The target is a bacterial phytanoyl-CoA dioxygenase.

Target sequence: MMFFRTFWPNTHRITMLNIAELKAFELNGYHVIDNLLSTKLLEQTREAFDQLESYRNLIDLDGFFLQIASHSDLYSAIASILNSPPQLLQFDGINRQQGQGDQTWHADFFFYCDRPLMLNVGIYLDDLELSNGPLYVVPKSHHFGQTPPSNSDHLSNQLSLTVSAGSAVIFDCALWHRGGGNVSDQPRRAIFPTYGHYWMKRFESWMPEPTSTRFPNADTAELRTLLGISLEEPSAYSGYDEKLMVRKDSDGNWI

Starting binder: SDLADIFKKQLKQLEEKSKGLPKLDQKLVKQMVKSMSDIIDGKIKFYEEQLKAGGEDSEELKKKLEEEIQSMINNLNNKFFEPFGR

Folding the sequences together gives this model.
Amino acid sequence: MMFFRTFWPNTHRITMLNIAELKAFELNGYHVIDNLLSTKLLEQTREAFDQLESYRNLIDLDGFFLQIASHSDLYSAIASILNSPPQLLQFDGINRQQGQGDQTWHADFFFYCDRPLMLNVGIYLDDLELSNGPLYVVPKSHHFGQTPPSNSDHLSNQLSLTVSAGSAVIFDCALWHRGGGNVSDQPRRAIFPTYGHYWMKRFESWMPEPTSTRFPNADTAELRTLLGISLEEPSAYSGYDEKLMVRKDSDGNWI
Amino acid sequence: SDLADIFKKQLKQLEEKSKGLPKLDQKLVKQMVKSMSDIIDGKIKFYEEQLKAGGEDSEELKKKLEEEIQSMINNLNNKFFEPFGR
């Protein structure tokens, strides 16, 4: 039996991307979730963020952040875009300080695939505006199969993304993007979980190898897969079933 | 070219590591391998054009190309295929 009882009954709230949204993501390379975090959860996340001594490997620094990485609406969106069980590959924070300059244009990977390999998510703990480190993207560039010119300040068809605090931007790791400078009078807080397929290798330099002893409360198939813990554990969450989490059939048609 | 065939054989070996995955995931790995193959073909074509134009030592240019392509293939294998065996 697939993991139907622990996943499907609890996701009846229709939080997965619909077909039009999936097609738009395939075409443009990004998707915005307005107000992913409730007001209460946003304030809790700000409090946890403000206590951090560093911004690398957030779930190692404070277990609260696993709640954010496993947020049901985010998880459902990521799983529908990947069309497979997601694994958390990296989870860092950025506190964009006043006076920090622009990043250069980049892509994290540049393989041409008609299905995403990896997804970045920016979850913004403050309003994202043009003055405080906006996210710039070039829509459709995830299909180019190449990296952007890093020595250009402006690219054709670039777009500035602005969102309210508590919103998330999901984007294909092949999408050309950069963070703008923060010329406002406040720092701007954001957290960036990165997801790949359950069968991918975690980036050892970014996150330590997972073990069940590090996450003793990860007792669902979703959480254990998200953390990269072996699927060969007891049958309740071991093994892969092609029906689990698949949004396309074996011919690549949407279901 | 012979150089392309050598590296395409290495890419085929990477693709074989994916055969334990569901069919949709095998298709995705096949697309990654195809994308890398196309990049390698383009780099070889550029190298061949540089040889016709002259300038650099052909032995050194070939060595740089081979090292670059081998590094790309090793990186792909280490980042995407080693977990298949966990």

All structures and binding outcomes described here are computed, and none has been measured.

## Positions 28 and 78

Binder Leu28, in helix 2, nestles against the target's Cys113, Arg115, Leu117, His197 and Trp199, while Asn78 in helix 3 makes no lasting contact. Would L28V+N78A be a step backward?

Yes, predicted binding worsens, and the variant finds no reliable pose. Valine may be too short to fill this largely nonpolar patch, though N78A could contribute.

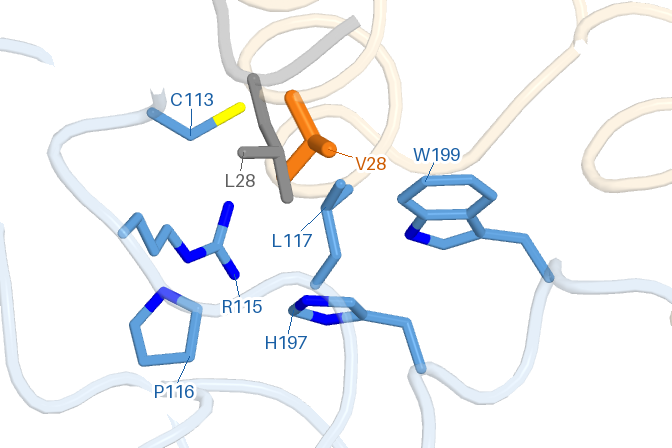
L28V on the earlier pose, with the old side chain gray, the new one orange and target residues, including Leu117, His197 and Trp199, blue. Dashes in these pictures mark polar contacts in a single prediction; the text counts only contacts that most of the models share.

## Positions 24 and 35

In binder helix 2, Leu24 hydrogen-bonds through its backbone to target Arg115 and rests on Lys248, Asp249 and Ser250. Binder Ser35 touches target Phe111 and hydrogen-bonds to the Tyr112 backbone. What does L24V+S35T do to affinity?

Predicted affinity falls sharply, leaving no dependable pose. Both new side chains branch close to the backbone, which suits helices poorly, so either might disturb this one.

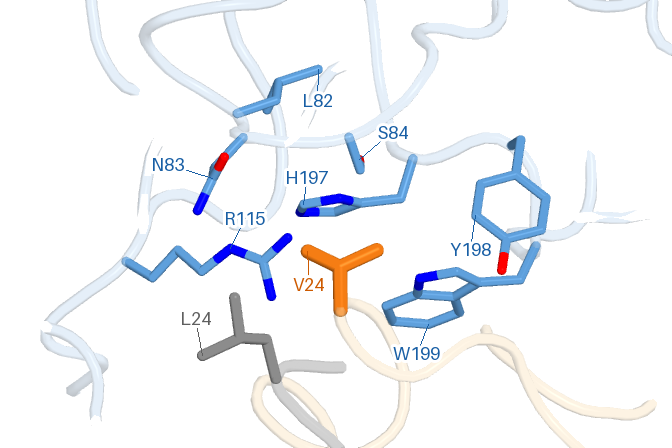
L24V on the earlier pose, near target Arg115, His197 and Trp199.

## Positions 23 and 25

Binder Lys23 has no steady partner, but Asp25, also in helix 2, forms a salt bridge with target Arg115 and both hydrogen-bonds to and leans on Trp199. Does K23R+D25E strengthen the binder's hold?

No, the modelled hold is much weaker and its geometry uncertain. Both charges are preserved, so glutamate's extra length may be misplacing the carboxylate, although K23R is not ruled out.

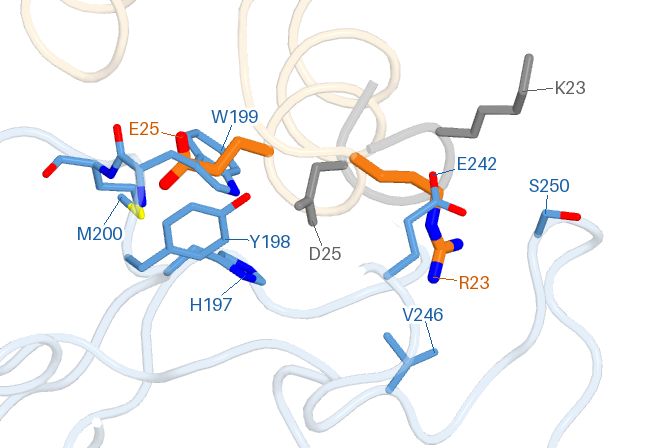
K23R+D25E on the earlier pose, near target His197, Trp199 and Ser250.

## Positions 25 and 78

Binder Asp25 pairs with target Arg115 and Trp199, whereas Asn78 has no regular contact. How does D25N+N78H alter recognition?

Recognition is predicted to deteriorate badly, with no convincing placement. Asparagine keeps aspartate's size but cannot form a salt bridge. Alongside the glutamate variant, this suggests that both charge and length matter, though neither substitution is tested alone.

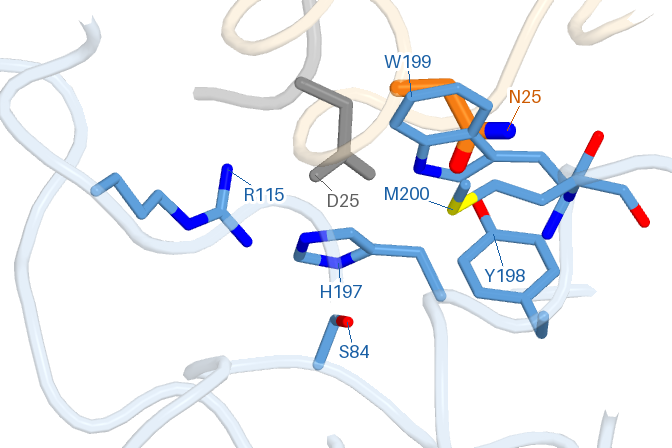
D25N on the earlier pose, near target Arg115 and Trp199.

## Position 28

Binder Leu28 fills the patch around target Leu117, His197 and Trp199. How should L28Q compare with the running best?

Predicted binding is comparable, and the starting design stays. However, the binder adopts a different pose in which Gln28 merely grazes target Arg56. Leucine may therefore favor the original arrangement, but the contacts do not explain why the alternative fares as well.

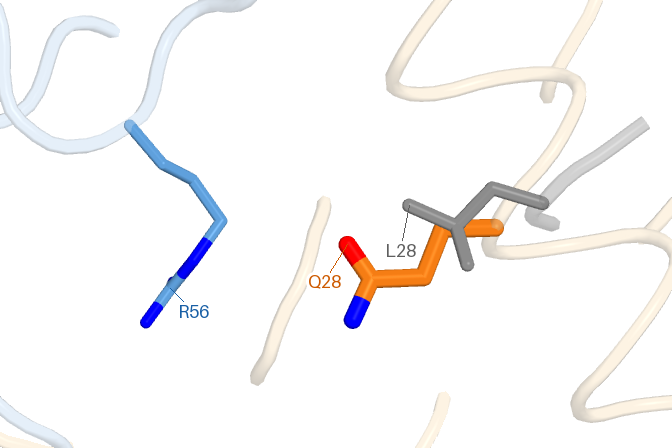
L28Q near target Arg56, with the old binder laid onto the new pose.

## Position 21

Leu21, in the binder loop before helix 2, lies against target Trp199. Would L21N set the binder back?

Yes, computed binding weakens and no clear pose emerges. A small polar amide is probably a poor replacement for hydrocarbon against the tryptophan ring.

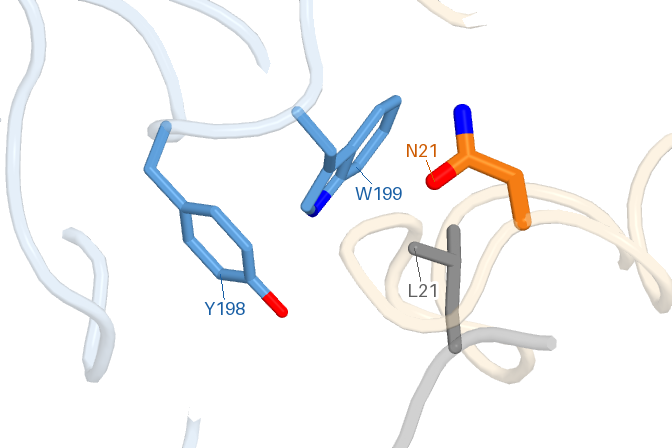
L21N on the earlier pose, beside target Tyr198 and Trp199.

## Position 86

Arg86 ends the binder's tail and has no stable target contact. What effect does R86Y have on affinity?

Affinity is expected to decrease, and the placement becomes unreliable. Tyrosine exchanges a positive charge for an aromatic ring, but no lost contact accounts for the result.

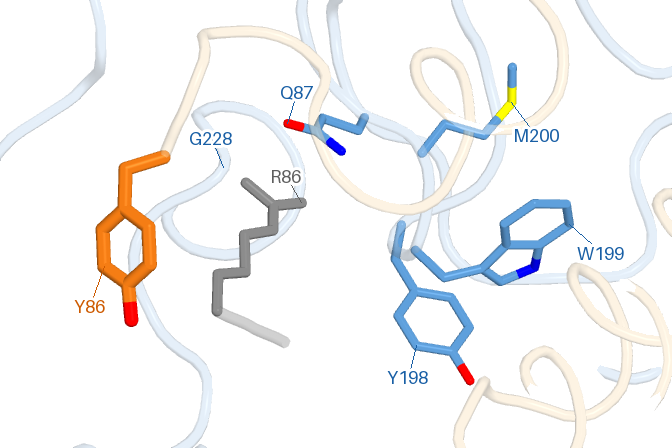
R86Y on the earlier pose, near target Gln87, Tyr198 and Met200.

## Positions 24 and 29

Binder Leu24 meets target Arg115 and the stretch from Lys248 to Ser250, while Val29, further along helix 2, touches Trp199. Does L24Q+V29A tighten the grip?

No, the predicted grip loosens, without a well-defined pose. Glutamine adds polarity and alanine removes bulk, so either could cost nonpolar packing.

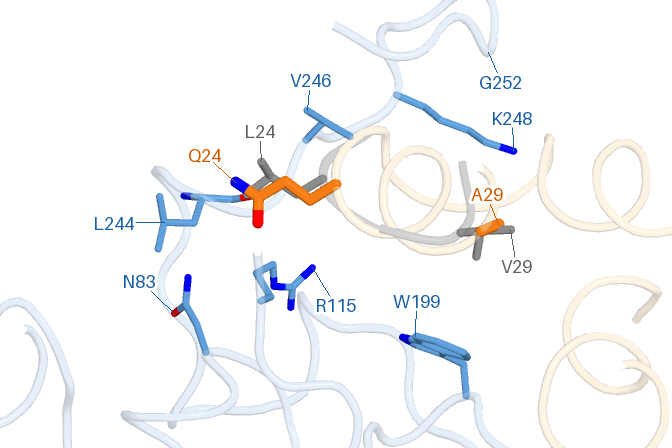
L24Q+V29A near target Arg115, Trp199 and Lys248.

## Position 27

Lys27, in binder helix 2, only brushes target Asp114 and Asp251. How does K27I change recognition?

Modelled recognition worsens, and the binder has no trustworthy placement. Lysine may offer useful attraction to these acidic residues even without close contact, which isoleucine cannot supply.

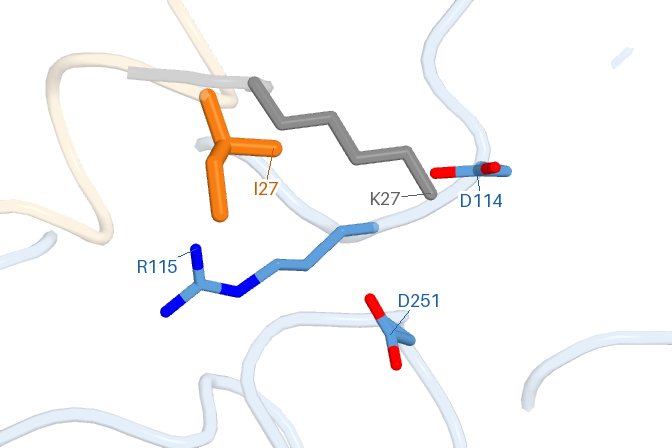
K27I on the earlier pose, near target Asp114, Arg115 and Asp251.

## Positions 21 and 82

Binder Leu21 rests on target Trp199, and Glu82 in the tail has no consistent partner. What is expected of L21A+E82Q against the running best?

Binding is likely to be severely impaired, with the pose left uncertain. Alanine probably covers too little of the tryptophan, although removing the tail's negative charge may also matter.

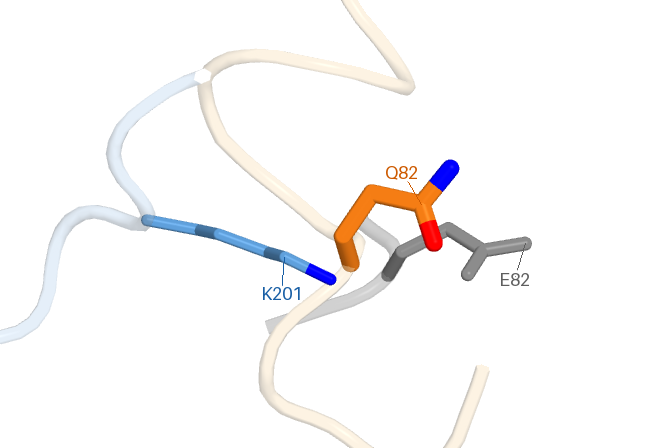
E82Q near target Lys201.

## Positions 23 and 32

In binder helix 2, Lys23 makes no lasting contact and Met32 touches target Leu117. Would K23E+M32L be a step backward?

No, it is a predicted step forward and becomes the running best. The pose shifts: Leu32 meets target Phe111 and Cys113 as well as Leu117, and binder Ile39 gains contact with Phe111. Leucine may seat the helix more snugly on this nonpolar surface. Glu23 still has no steady partner, but its charge reversal could contribute.

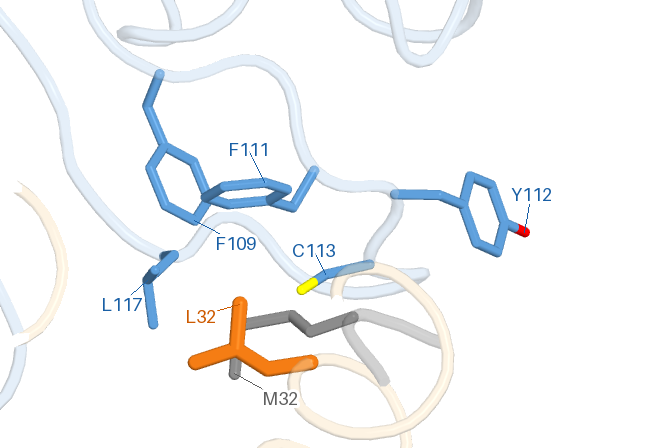
M32L among target Phe111, Cys113 and Leu117.

## Positions 31 and 80

Gln31 in binder helix 2 lies against target Asp114, hydrogen-bonding to its backbone and side chain. Phe80 in binder helix 3 contacts target Leu117, Trp199 and Met200. How does Q31L+F80R affect affinity?

Computed affinity drops steeply, and no credible pose remains. Leucine's side chain cannot hydrogen-bond, and arginine brings charge to a greasy patch. Either mismatch could be responsible.

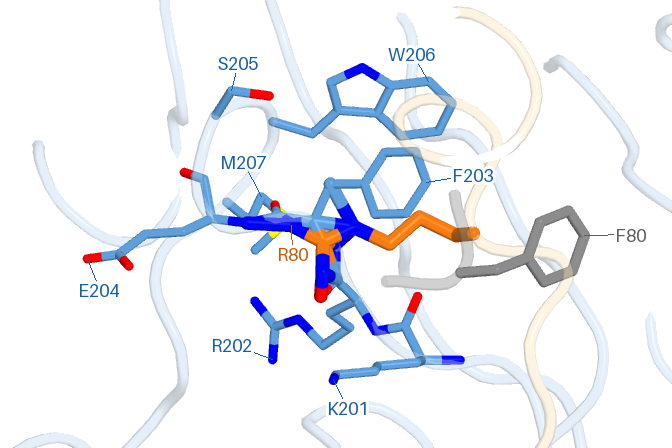
F80R near target Lys201, Phe203 and Trp206.

## Positions 31 and 75

Binder Gln31 hydrogen-bonds to target Asp114, while Asn75 in helix 3 just skims Phe109. Does Q31S+N75Q strengthen the hold?

Yes, predicted binding strengthens, and both substitutions join the running best. Ser31 preserves the hydrogen bonding to target Asp114, and the longer Gln75 now lies against Phe109. A less flexible donor and better reach could each help, but their effects are not separated.

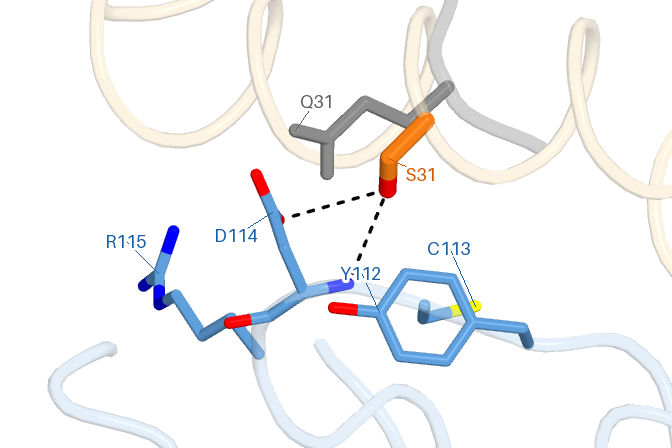
Q31S beside target Asp114 and Arg115.

## Position 32

Binder Leu32 now sits against target Phe109, Phe111 and Cys113. What does L32Y do to recognition?

Predicted recognition is far poorer, with no settled pose. This site accommodates methionine and leucine, so tyrosine's rigid ring and polar hydroxyl probably fit badly, despite the aromatic neighbors.

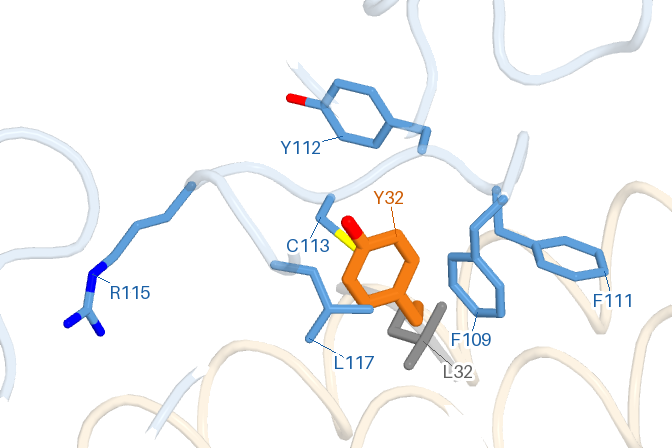
L32Y on the earlier pose, among target Phe109, Phe111 and Cys113.

## Position 21 again

The binder's loop residue Leu21 still contacts target Trp199. How is L21I expected to fare against the running best?

Binding is likely improved, and the substitution is kept. Ile21 also rests on Trp199, consistent with a preference for a sizable nonpolar side chain. Meanwhile, binder Lys79 loses contact with target Phe203, and binder Phe81 loses its backbone hydrogen bond to target Lys201. These contacts do not explain the gain.

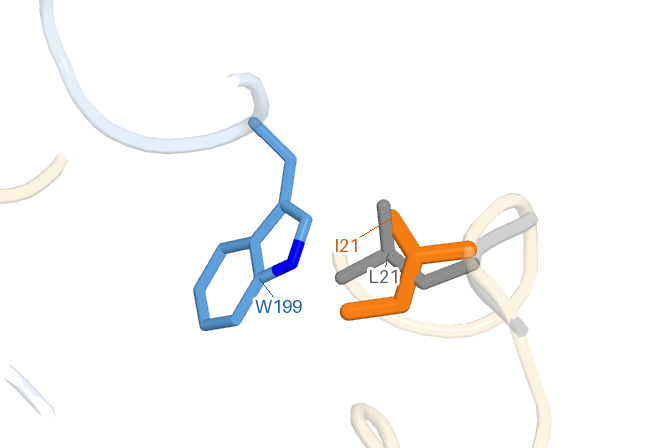
L21I beside target Trp199, with the old binder laid onto the new pose.

## Positions 39 and 46

In binder helix 2, Ile39 touches target Phe111 and Phe46 has no regular target contact. Would I39Y+F46S lose ground?

No, predicted binding more or less stands still, and the running best is unchanged. Tyr39 reaches target Phe110 as well as Phe111, while Ser46 remains uninvolved. Binder Glu82 also comes near the like-charged target Glu204, which might offset the extra packing.

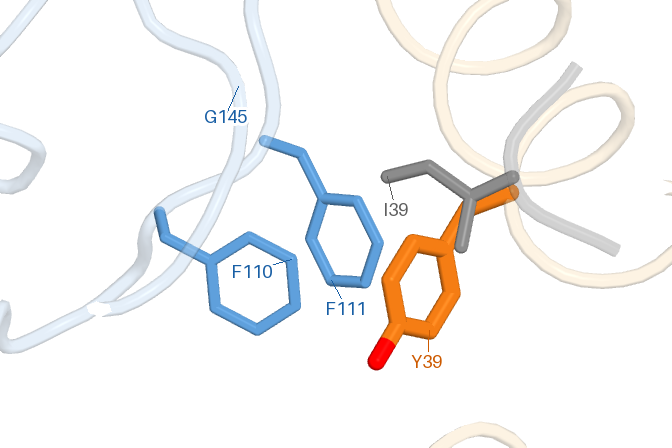
I39Y beside target Phe110 and Phe111.

## Positions 25 and 80

Binder Asp25 engages target Arg115 and Trp199, and binder Phe80 rests on Leu117 and Met200. What happens to affinity with D25E+F80Y?

Predicted affinity plunges, and the pose cannot be trusted. Glutamate again accompanies a large loss, supporting a need for aspartate's shorter reach, though tyrosine's hydroxyl may also be unwelcome in a nonpolar site.

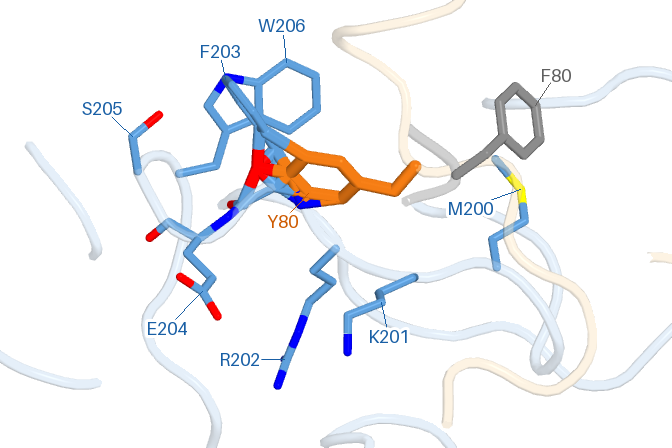
F80Y near target Met200, Lys201 and Phe203.

## What the target asks of a binder

The best design overall carries L21I+K23E+Q31S+M32L+N75Q. It is predicted to bind far better than the start, with a confidently modelled interface.

Final binder: SDLADIFKKQLKQLEEKSKGIPELDQKLVKSLVKSMSDIIDGKIKFYEEQLKAGGEDSEELKKKLEEEIQSMINQLNNKFFEPFGR

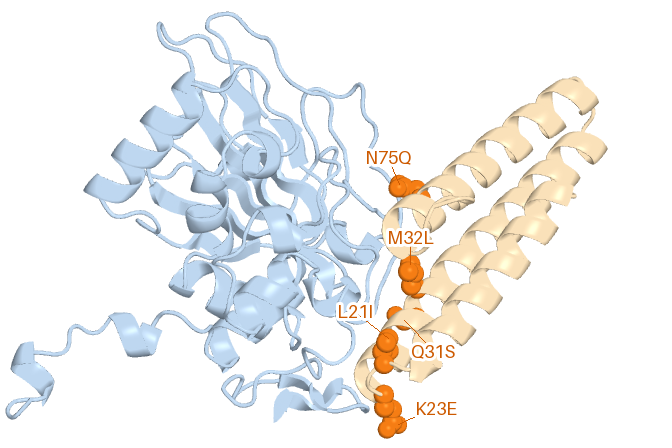
The whole final complex, with the target pale blue, the binder pale orange and side chains that differ from the start as orange spheres.

The predictions favor nonpolar cover for target Trp199 from binder Ile21, Leu28 and Val29. A second nonpolar group, binder Leu32, Met36, Ile39 and Met72, gathers on target Phe111. From helix 3, Gln75 and Lys79 lean on target Phe109, and Phe80 covers Leu117 and Met200.

The favored polar anchors are binder Asp25 for target Arg115 and Trp199, Ser31 for Asp114, and Ser35 for the Tyr112 backbone. Binder Leu24 adds a backbone hydrogen bond to target Arg115, and binder Lys27 bonds to the backbone of target Ser250.

Single substitutions argue against asparagine at binder position 21, isoleucine at 27, and tyrosine at 32 or 86. Paired ones suggest, less firmly, avoiding changes to Asp25 or Leu24, added polarity at 80, and a nonpolar side chain at 31. Overall, the predictions favor closely fitted aliphatic side chains against the target's aromatic rings, with short polar side chains at Asp114 and Arg115.